# Nanobody mutations against the strands of a cupin domain

The site on this cupin domain-containing protein posed the problem of gripping a surface made mostly of strands. Backbone groups, amides and acidic side chains lay beside small hydrophobic patches, so a binder had to replace the water around the polar groups with well-aimed hydrogen bonds while also covering the nonpolar ones.

Target sequence: MSDENTGSTGEVQLDNGVFRVTKWTIEPDGVIPMHKHEYEYVVVPMVTDTMVVQNSDGTQINAELEAGVSYTRAAGAEHEVSNPGGSAAVVFVEIERL

Starting nanobody (VHH) sequence: EVQLVESGGGLVQPGGSLRLSCAASGYTISTYDMGWYRQAPGKGREFVAAIGSRGRTNYADSVKGRFTISRDNSKNTVYLQMNSLRAEDTAVYYCAAHDWRDPYNDYWGQGTQVTVSS

Predicted complex (target, then binder):
């Protein structure tokens, strides 16, 4: 609900109590609002594109995703993720280890 | 390990220009997101500009149109061209390198002072 107000959509594909898998789509100018990750996770980009990460400590990073090239993030990451000025949706899968 | 050293700061009049440099050593910066941050006395650190490994740039609203970030991977160096400087730009400017794929690979420089005064 209200994903249209953010321009982003998170679809939980799997939650088996060990792993939770969510596919995120961020439309052009869309945002996943500030949120904190309770668990460490893997990010699997589905497209080659850039998303902007605004961390709670004030750092702002261009995450230049490459489709199929995965990476990890530690538990406790707190950030907002956006697709400002994009021409296409940014799409990635997050795999949390619960 | 990556070491970042800023240079190019100084005293300048309002409306003037400065070019900051951030030279990296220890490793190449070609895969890092590089950024500039600033901190005025008694204030928190503020984002200024960032440039991604593929050249995408982002700027704080307060500096858009006046500052330009660039990188020269052959010199392992990042630059901040600062034009139309204002008193409010007075701060210590820090260079940072982030490997956004690896949460343990953040590096910061020691800072260079920029003072804008009439």
């Amino acid at each position: 609900m209200s994903d249209e107000n953010t321009g982003s959509t998170g679809e939980v594909q799997l939650d088996n109590g060990v792993f939770r898998v969510t596919k995120w789509t961020i439309e052009p100018d869309g945002v996943i609002p500030m949120h904190k990750h309770e668990y460490e996770y893997v990010v699997v980009p589905m497209v080659t594109d850039t998303m902007v990460v605004q961390n709670s400590d004030g750092t702002q990073i261009n995450a230049e995703l490459e489709a199929g090239v995965s990476y990890t993030r530690a538990a406790g990451a707190e950030h907002e993720v956006s697709n400002p000025g994009g021409s296409a949706a940014v799409v990635f899968v997050e795999i949390e280890r619960l | 390990e990556v070491q970042l050293v800023e240079s190019g700061g100084g005293l300048v009049q309002p409306g003037g220009s400065l070019r900051l440099s951030c030279a990296a050593s220890g490793y190449t910066i070609s895969t890092y997101d590089m950024g500039w941050y600033r901190q005025a006395p008694g204030k928190g650190r503020e984002f200024v500009a960032a440039i991604g490994s593929r050249g995408r740039t982002n700027y704080a609203d307060s500096v858009k149109g006046r500052f330009t970030i660039s990188r020269d991977n052959s010199k392992n160096t990042v630059y901040l061209q600062m034009n139309s400087l204002r008193a409010e730009d007075t701060a210590v400017y820090y260079c940072a390198a982030h490997d956004w794929r690896d949460p343990y690979n953040d590096y910061w420089g020691q800072g260079t002072q920029v003072t804008v005064s009439s």

None of these nanobodies was made or assayed; all structures and binding effects were computed. Residues were numbered sequentially along each chain, without an antibody numbering scheme.

In the starting model, the nanobody's CDR2 loop ran along target Asn62 and Glu64, CDR3 covered target Ile61 and Tyr71, and CDR1 reached target Ile61 and Asn62. Framework residues met target Thr59 and Gln60. Every mutation below was in the nanobody, and each mutant was compared with the parent, meaning the best design up to that point.

## Gly52Asn

Gly52, in CDR2, only grazed target Asn62 and Glu64. Following Gly52Asn, the complex with the target was predicted to be less stable, and the starting design remained the parent.

The mutant could not be placed reliably on the target. An amide could in principle hydrogen-bond to either neighbour, but glycine may have been leaving the room that CDR2 needed to lie against the strand.

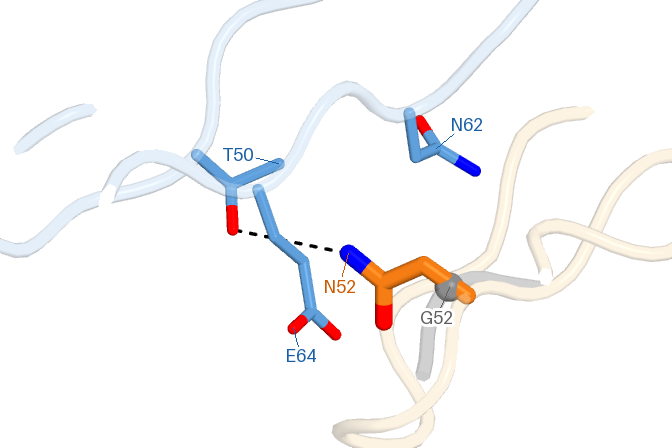
Gly52Asn near target Thr50, Asn62 and Glu64, with the old side chain gray, the new one orange and the target's residues blue. In every panel, a dashed line is a polar contact in that particular model; only those that persist from model to model count as bonds in the text.

## Arg101Ser

Arg101, in CDR3, rested against the ring of target Tyr71. The predicted result of Arg101Ser was a setback, and the mutation was dropped.

No dependable binding geometry emerged. Arginine can lay its flat, charged guanidinium group over an aromatic ring, an interaction that serine would have been unable to replace.

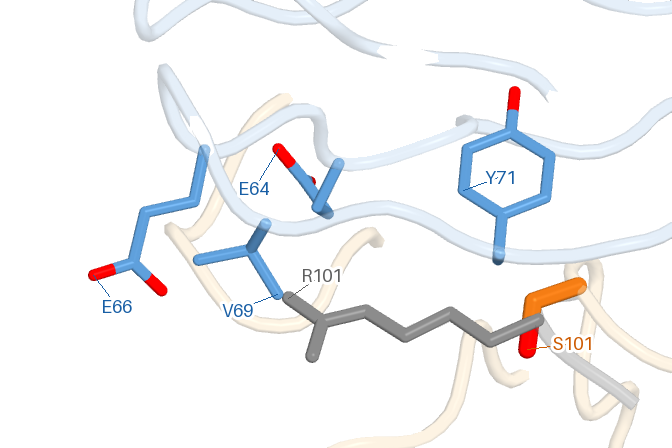
Arg101Ser with target Glu64, Glu66, Val69 and Tyr71.

## Asp33Val + Gly52Arg + Arg101Ile

Asp33, in CDR1, lay against target Ile61 and Asn62 and hydrogen-bonded to Asn62, including its backbone. Gly52 skimmed target Asn62 and Glu64, and Arg101 leaned on target Tyr71. What these mutations produced was much weaker predicted binding, and none was kept.

The mutant's position was uncertain. It had lost polar side chains at 33 and 101 and gained bulk at 52, but the damage could not be divided among the changes.

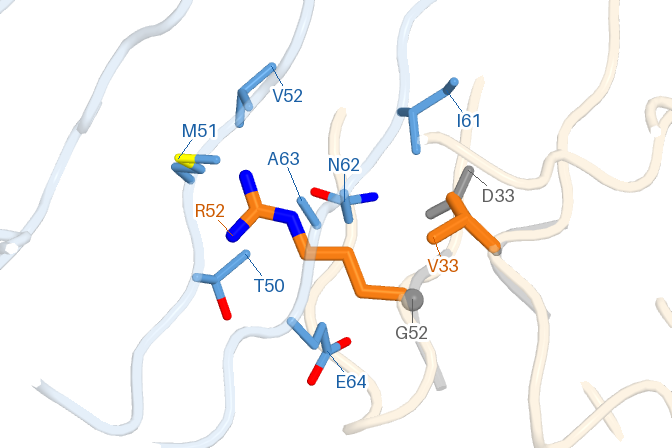
Asp33Val and Gly52Arg overlaid on the parent's pose, near target Thr50, Ile61, Asn62 and Glu64.

## Ser53Gly

Ser53, in CDR2, used its backbone to hydrogen-bond to target Glu64. Following Ser53Gly, the modelled complex was about equally stable, and the parent was retained.

Glycine made the same bond, which suggested that the serine hydroxyl contributed little. Nearby, nanobody Arg54 lost its salt bridge to target Glu64, while nanobody Arg56 gained a hydrogen bond to the backbone of target Thr50. These shifts may have cancelled out, or both may have been minor.

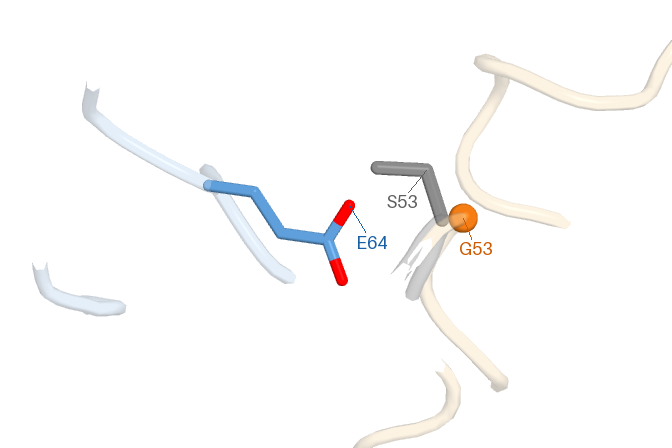
Ser53Gly beside target Glu64.

## Arg56Ser

Arg56, in CDR2, lay across target Thr50 and Asn62. Its backbone hydrogen-bonded to Asn62, and it also bonded to the backbone of target Pro84. In summary, Arg56Ser was a predicted improvement, and this mutant became the parent.

Ser56 hydrogen-bonded to target Asn62 and Glu64, and its backbone also engaged Glu64. The reach to Pro84 was gone, as was one bond from nanobody Asp33 to target Asn62. A short hydroxyl side chain probably suited these close polar partners better than a long, flexible arginine, which costs more entropy to hold still.

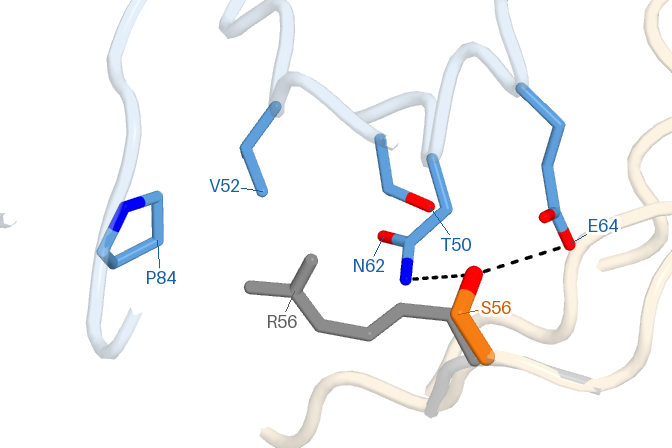
Arg56Ser among target Thr50, Val52, Asn62, Glu64 and Pro84.

## Gly55Arg + Asn58Gln + Trp100Phe

In CDR2, the backbone of Gly55 bonded to target Glu64, and Asn58 brushed target Val52, Gln60 and Asn62. In CDR3, Trp100 covered target Ile61, Ala63, Glu64, Leu65 and Tyr71. This combination produced far weaker computed binding, so the Arg56Ser parent stayed.

No trustworthy arrangement of the complex was found. A smaller ring at 100 might have left the hydrophobic patch underfilled, or arginine at 55 might have distorted the loop, but neither was tested alone.

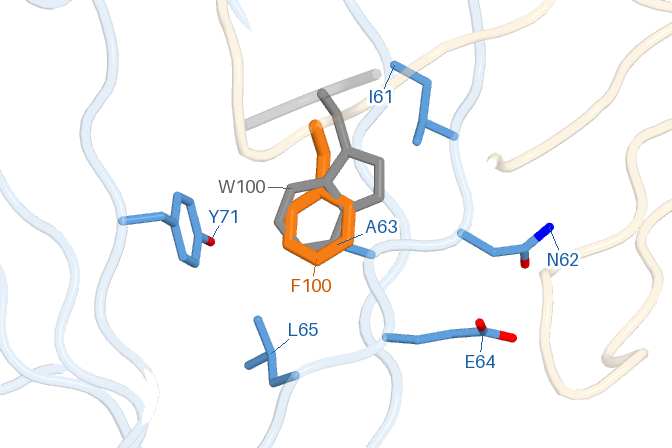
Trp100Phe against target Ile61, Ala63, Glu64, Leu65 and Tyr71.

## Arg101Leu

The parent's Arg101 still rested on target Tyr71. Following Arg101Leu, the complex was predicted to be much less stable, and arginine was kept.

Leucine also packed against Tyr71, but nanobody Trp100 lost contact with target Glu64, and nanobody Arg54 lost its bond to the backbone of target Asp49. Merely touching the ring was apparently insufficient. Together with the serine mutant, this suggested a role for arginine's charge or flat tip, perhaps helped by the acidic target residues nearby.

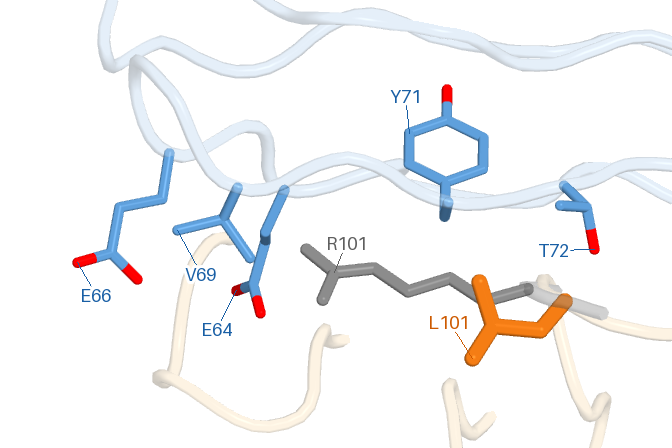
Arg101Leu with target Glu64, Glu66, Val69, Tyr71 and Thr72.

## Arg54Glu

Arg54, in CDR2, hydrogen-bonded to the backbone of target Asp49, Glu64 and Leu65. It also packed against Glu64, formed a salt bridge with it and bonded to it through its own backbone. The prediction for Arg54Glu amounted to a major setback, and the parent was unchanged.

The mutant had no well-defined binding mode. A carboxylate cannot donate hydrogen bonds to backbone carbonyls, and it would probably have been repelled by target Asp49 and Glu64.

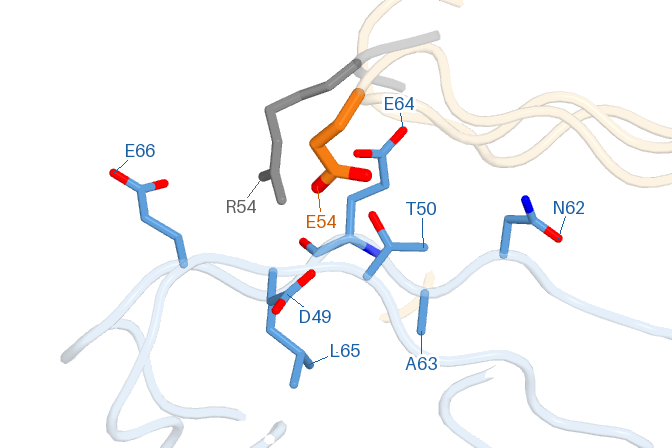
Arg54Glu overlaid on the parent's pose, near target Asp49, Glu64, Leu65 and Glu66.

## Tyr104Leu

Tyr104, in CDR3, made only glancing contact with target Asn55, Thr59 and Arg73. What Tyr104Leu produced was much weaker predicted binding, and tyrosine was retained.

Leucine made no lasting contact with the target. The loss of such light contacts did not explain so large an effect; the aromatic ring may also have supported the shape of CDR3.

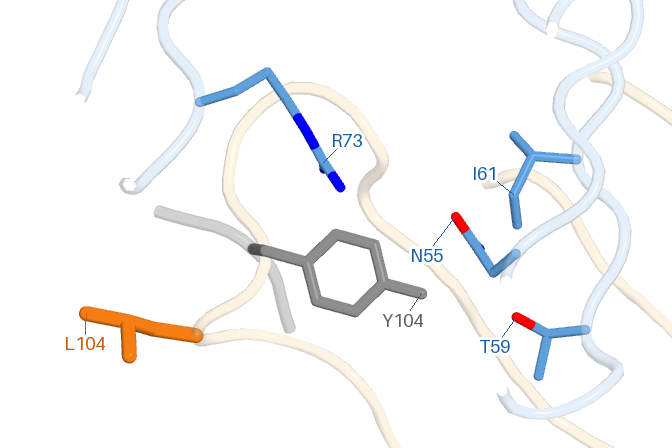
Tyr104Leu near target Asn55, Thr59, Ile61 and Arg73.

## Asp102Glu

Asp102, in CDR3, hydrogen-bonded to target Thr72. Following Asp102Glu, the computed complex was less stable, and the mutation was discarded.

Glutamate only brushed Thr72, and nanobody Arg54 lost its bond to the backbone of target Asp49. Since the charge was unchanged, the extra methylene probably moved the carboxylate out of position.

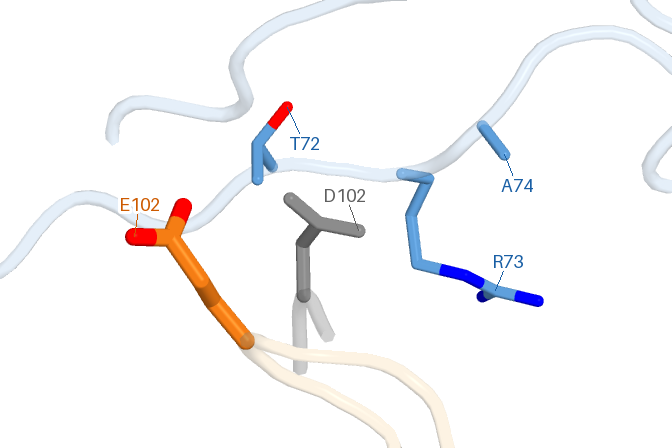
Asp102Glu beside target Thr72, Arg73 and Ala74.

## Asn58His

Asn58, in CDR2, lightly touched target Val52, Gln60 and Asn62. In summary, Asn58His was a predicted setback, so asparagine stayed.

Histidine packed on target Val52 and Gln60 and hydrogen-bonded to Gln60 and Asn62, while nanobody Tyr104 gained a bond to target Asn55. Against this, nanobody Arg54 let go of the target Asp49 backbone, and nanobody Trp100 left target Leu65. The ring may have shifted the nanobody's seating, but the contacts did not clearly explain the outcome.

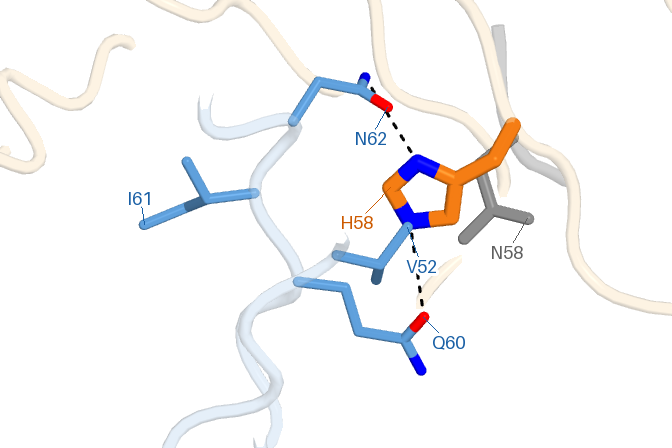
Asn58His with target Val52, Gln60, Ile61 and Asn62.

## Asp33Met + Gly52Ile + Ser56Asn

Asp33 lay against target Ile61 and Asn62 and bonded to the Asn62 backbone. Gly52 grazed target Asn62 and Glu64, and Ser56 hydrogen-bonded to both. Together, the mutations produced far weaker modelled binding and were set aside.

The complex could not be modelled with confidence. All three changes enlarged side chains around target Asn62, so crowding was plausible, although no single culprit could be identified.

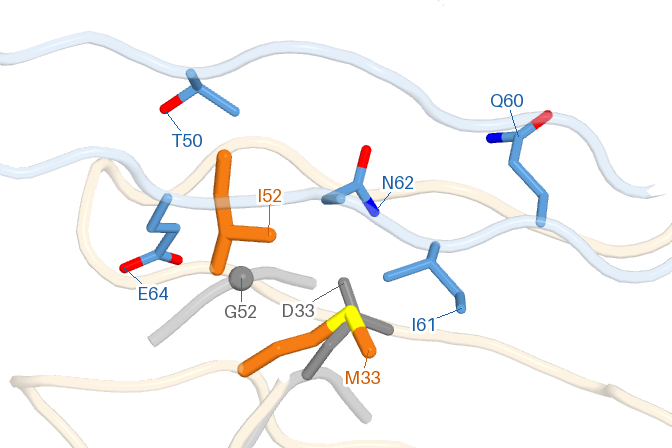
Asp33Met and Gly52Ile near target Thr50, Gln60, Ile61, Asn62 and Glu64.

## Ser56Gly

Ser56 hydrogen-bonded to target Asn62 and Glu64 and also engaged Glu64 through its backbone. Following Ser56Gly, the complex was expected to be less stable, and serine was kept.

Glycine bonded to both target residues, but only through its backbone. Serine's advantage therefore seemed to involve its hydroxyl as well as its small size, though glycine may also have loosened the loop.

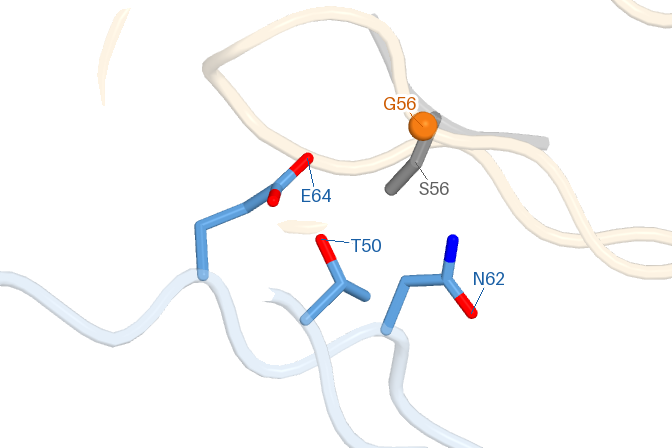
Ser56Gly beside target Thr50, Asn62 and Glu64.

## Gly55Tyr + Thr57Lys + Asn58Gln

Within CDR2, Gly55 made a backbone bond to target Glu64, Thr57 skimmed target Asn62, and Asn58 brushed target Val52, Gln60 and Asn62. The computed result was a large setback, and the parent stood.

The mutant's placement was unreliable. Like the earlier combination containing Gly55Arg, it paired a bulky residue at 55 with Asn58Gln, so the effects of those changes remained entangled.

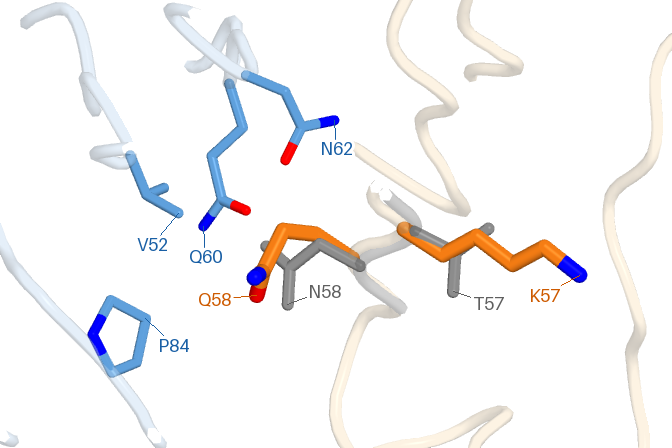
Asn58Gln and Thr57Lys near target Val52, Gln60, Asn62 and Pro84.

## Arg54His + His98Met + Trp100Arg

Arg54 engaged target Asp49, Glu64 and Leu65. In CDR3, His98 rested on target Thr59 and Ile61, and Trp100 spanned the target's patch from Ile61 to Tyr71. What this set produced was much weaker predicted binding, and it was not carried forward.

No convincing complex was obtained. The mutations disturbed both the polar network of CDR2 and the packing of CDR3, and either might have been enough to cause the loss.

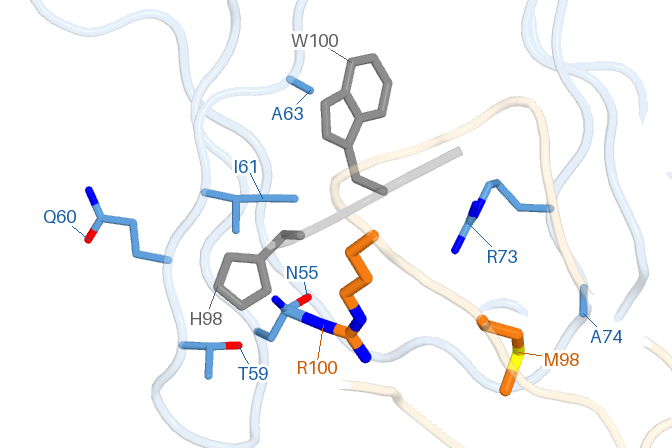
Trp100Arg and His98Met with target Asn55, Thr59, Ile61, Ala63 and Arg73.

## Arg54Asn

The parent's Arg54 reached the backbone of target Asp49, Glu64 and Leu65 and paired with the Glu64 carboxylate. Following Arg54Asn, the modelled complex was far less stable, and arginine stayed.

The mutant had no reliably defined position. Since asparagine is neutral, repulsion by glutamate could not be the whole story at this site. Arginine's combination of reach, positive charge and hydrogen-bond donors was probably what the replacements lacked.

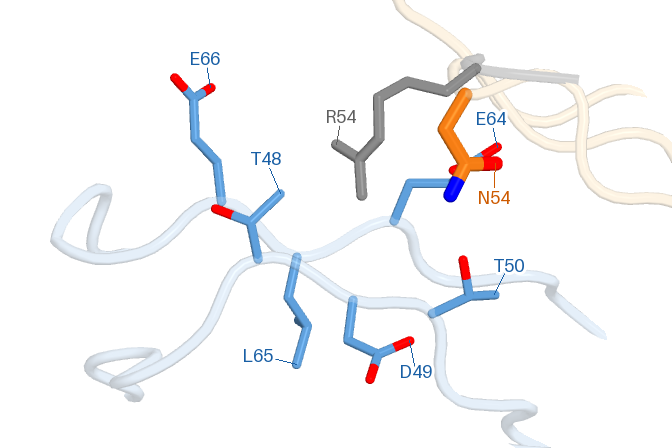
Arg54Asn overlaid on the parent's pose, near target Asp49, Thr50, Glu64, Leu65 and Glu66.

## Tyr32Leu + Asp33Asn + Ser53Pro

Tyr32, in CDR1, had no consistent target contact. Asp33 lay against target Ile61 and Asn62 and bonded to the Asn62 backbone, while the backbone of Ser53 bonded to target Glu64. In summary, this combination was a predicted improvement, and it became the parent.

Leu32 also stayed clear of the target. Asn33 kept the Ile61 packing and the Asn62 backbone bond, and Pro53 packed on Glu64 in place of a hydrogen bond. Elsewhere, nanobody Asp102 gained packing on target Arg73 and a bond to the backbone of target Ala74, and nanobody Tyr104 bonded to target Asn55.

Nanobody Arg54 lost its bond to target Asp49, and nanobody Trp100 lost contact with target Leu65, so neither contact appeared essential. Proline may have stiffened CDR2, and asparagine removed a negative charge facing an acidic target, but no mutation could be credited individually.

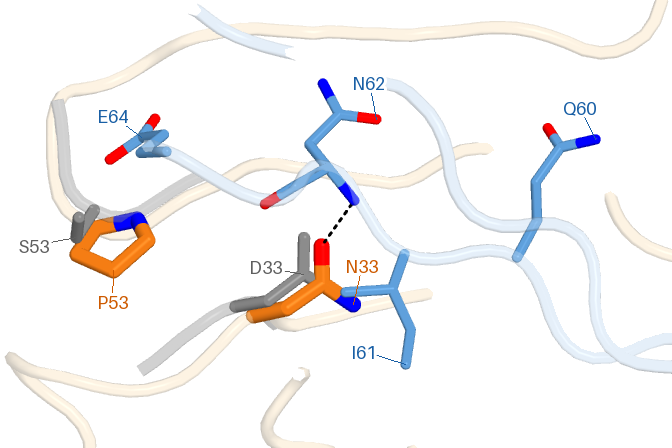
Asp33Asn and Ser53Pro with target Gln60, Ile61, Asn62 and Glu64.

## The resulting design and what the target favored

The best design carried Tyr32Leu + Asp33Asn + Ser53Pro + Arg56Ser. It was predicted to bind far better than the starting nanobody, and its interface was modelled with confidence.

Final nanobody sequence: EVQLVESGGGLVQPGGSLRLSCAASGYTISTLNMGWYRQAPGKGREFVAAIGPRGSTNYADSVKGRFTISRDNSKNTVYLQMNSLRAEDTAVYYCAAHDWRDPYNDYWGQGTQVTVSS

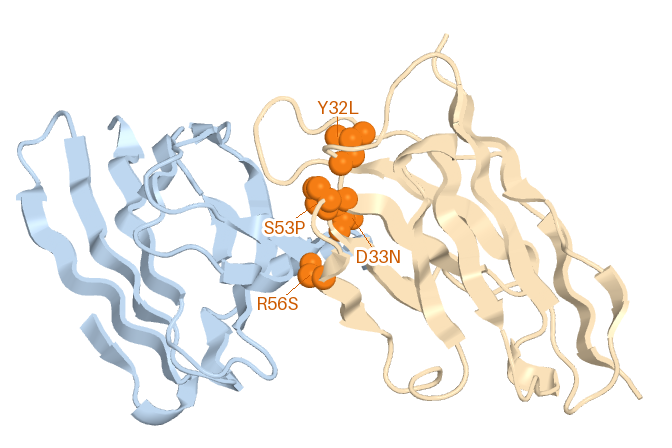
The whole final complex, with the target pale blue, the nanobody pale orange and the side chains that differ from the start shown as orange spheres.

The predictions favored a close-fitting, polar CDR2 around target Asn62 and Glu64. That meant arginine at nanobody position 54, reaching target Glu64 and the Leu65 backbone, and a small hydroxyl side chain at 56. Position 53 accepted glycine and, in combination, proline. At 33, aspartate or asparagine bonded to the target Asn62 backbone.

In CDR3, the predictions favored arginine at 101 against target Tyr71, the short carboxylate of aspartate at 102 beside target Thr72, and tyrosine at 104 near target Asn55 and Thr59. Nanobody Trp100 and His98 covered the patch around target Ile61, although they were only ever replaced in combinations. Framework Tyr37, Phe47 and Trp108 met target Thr59 or Gln60 and were never varied.

The predictions argued against replacing nanobody Arg54 or Arg101 with shorter neutral residues, placing an acid at 54, or enlarging Gly52 or Asn58. Bulk at 55 was also suspect, on evidence from combinations only. Across the site, side chains of suitable length and polarity appeared to matter more than added contacts.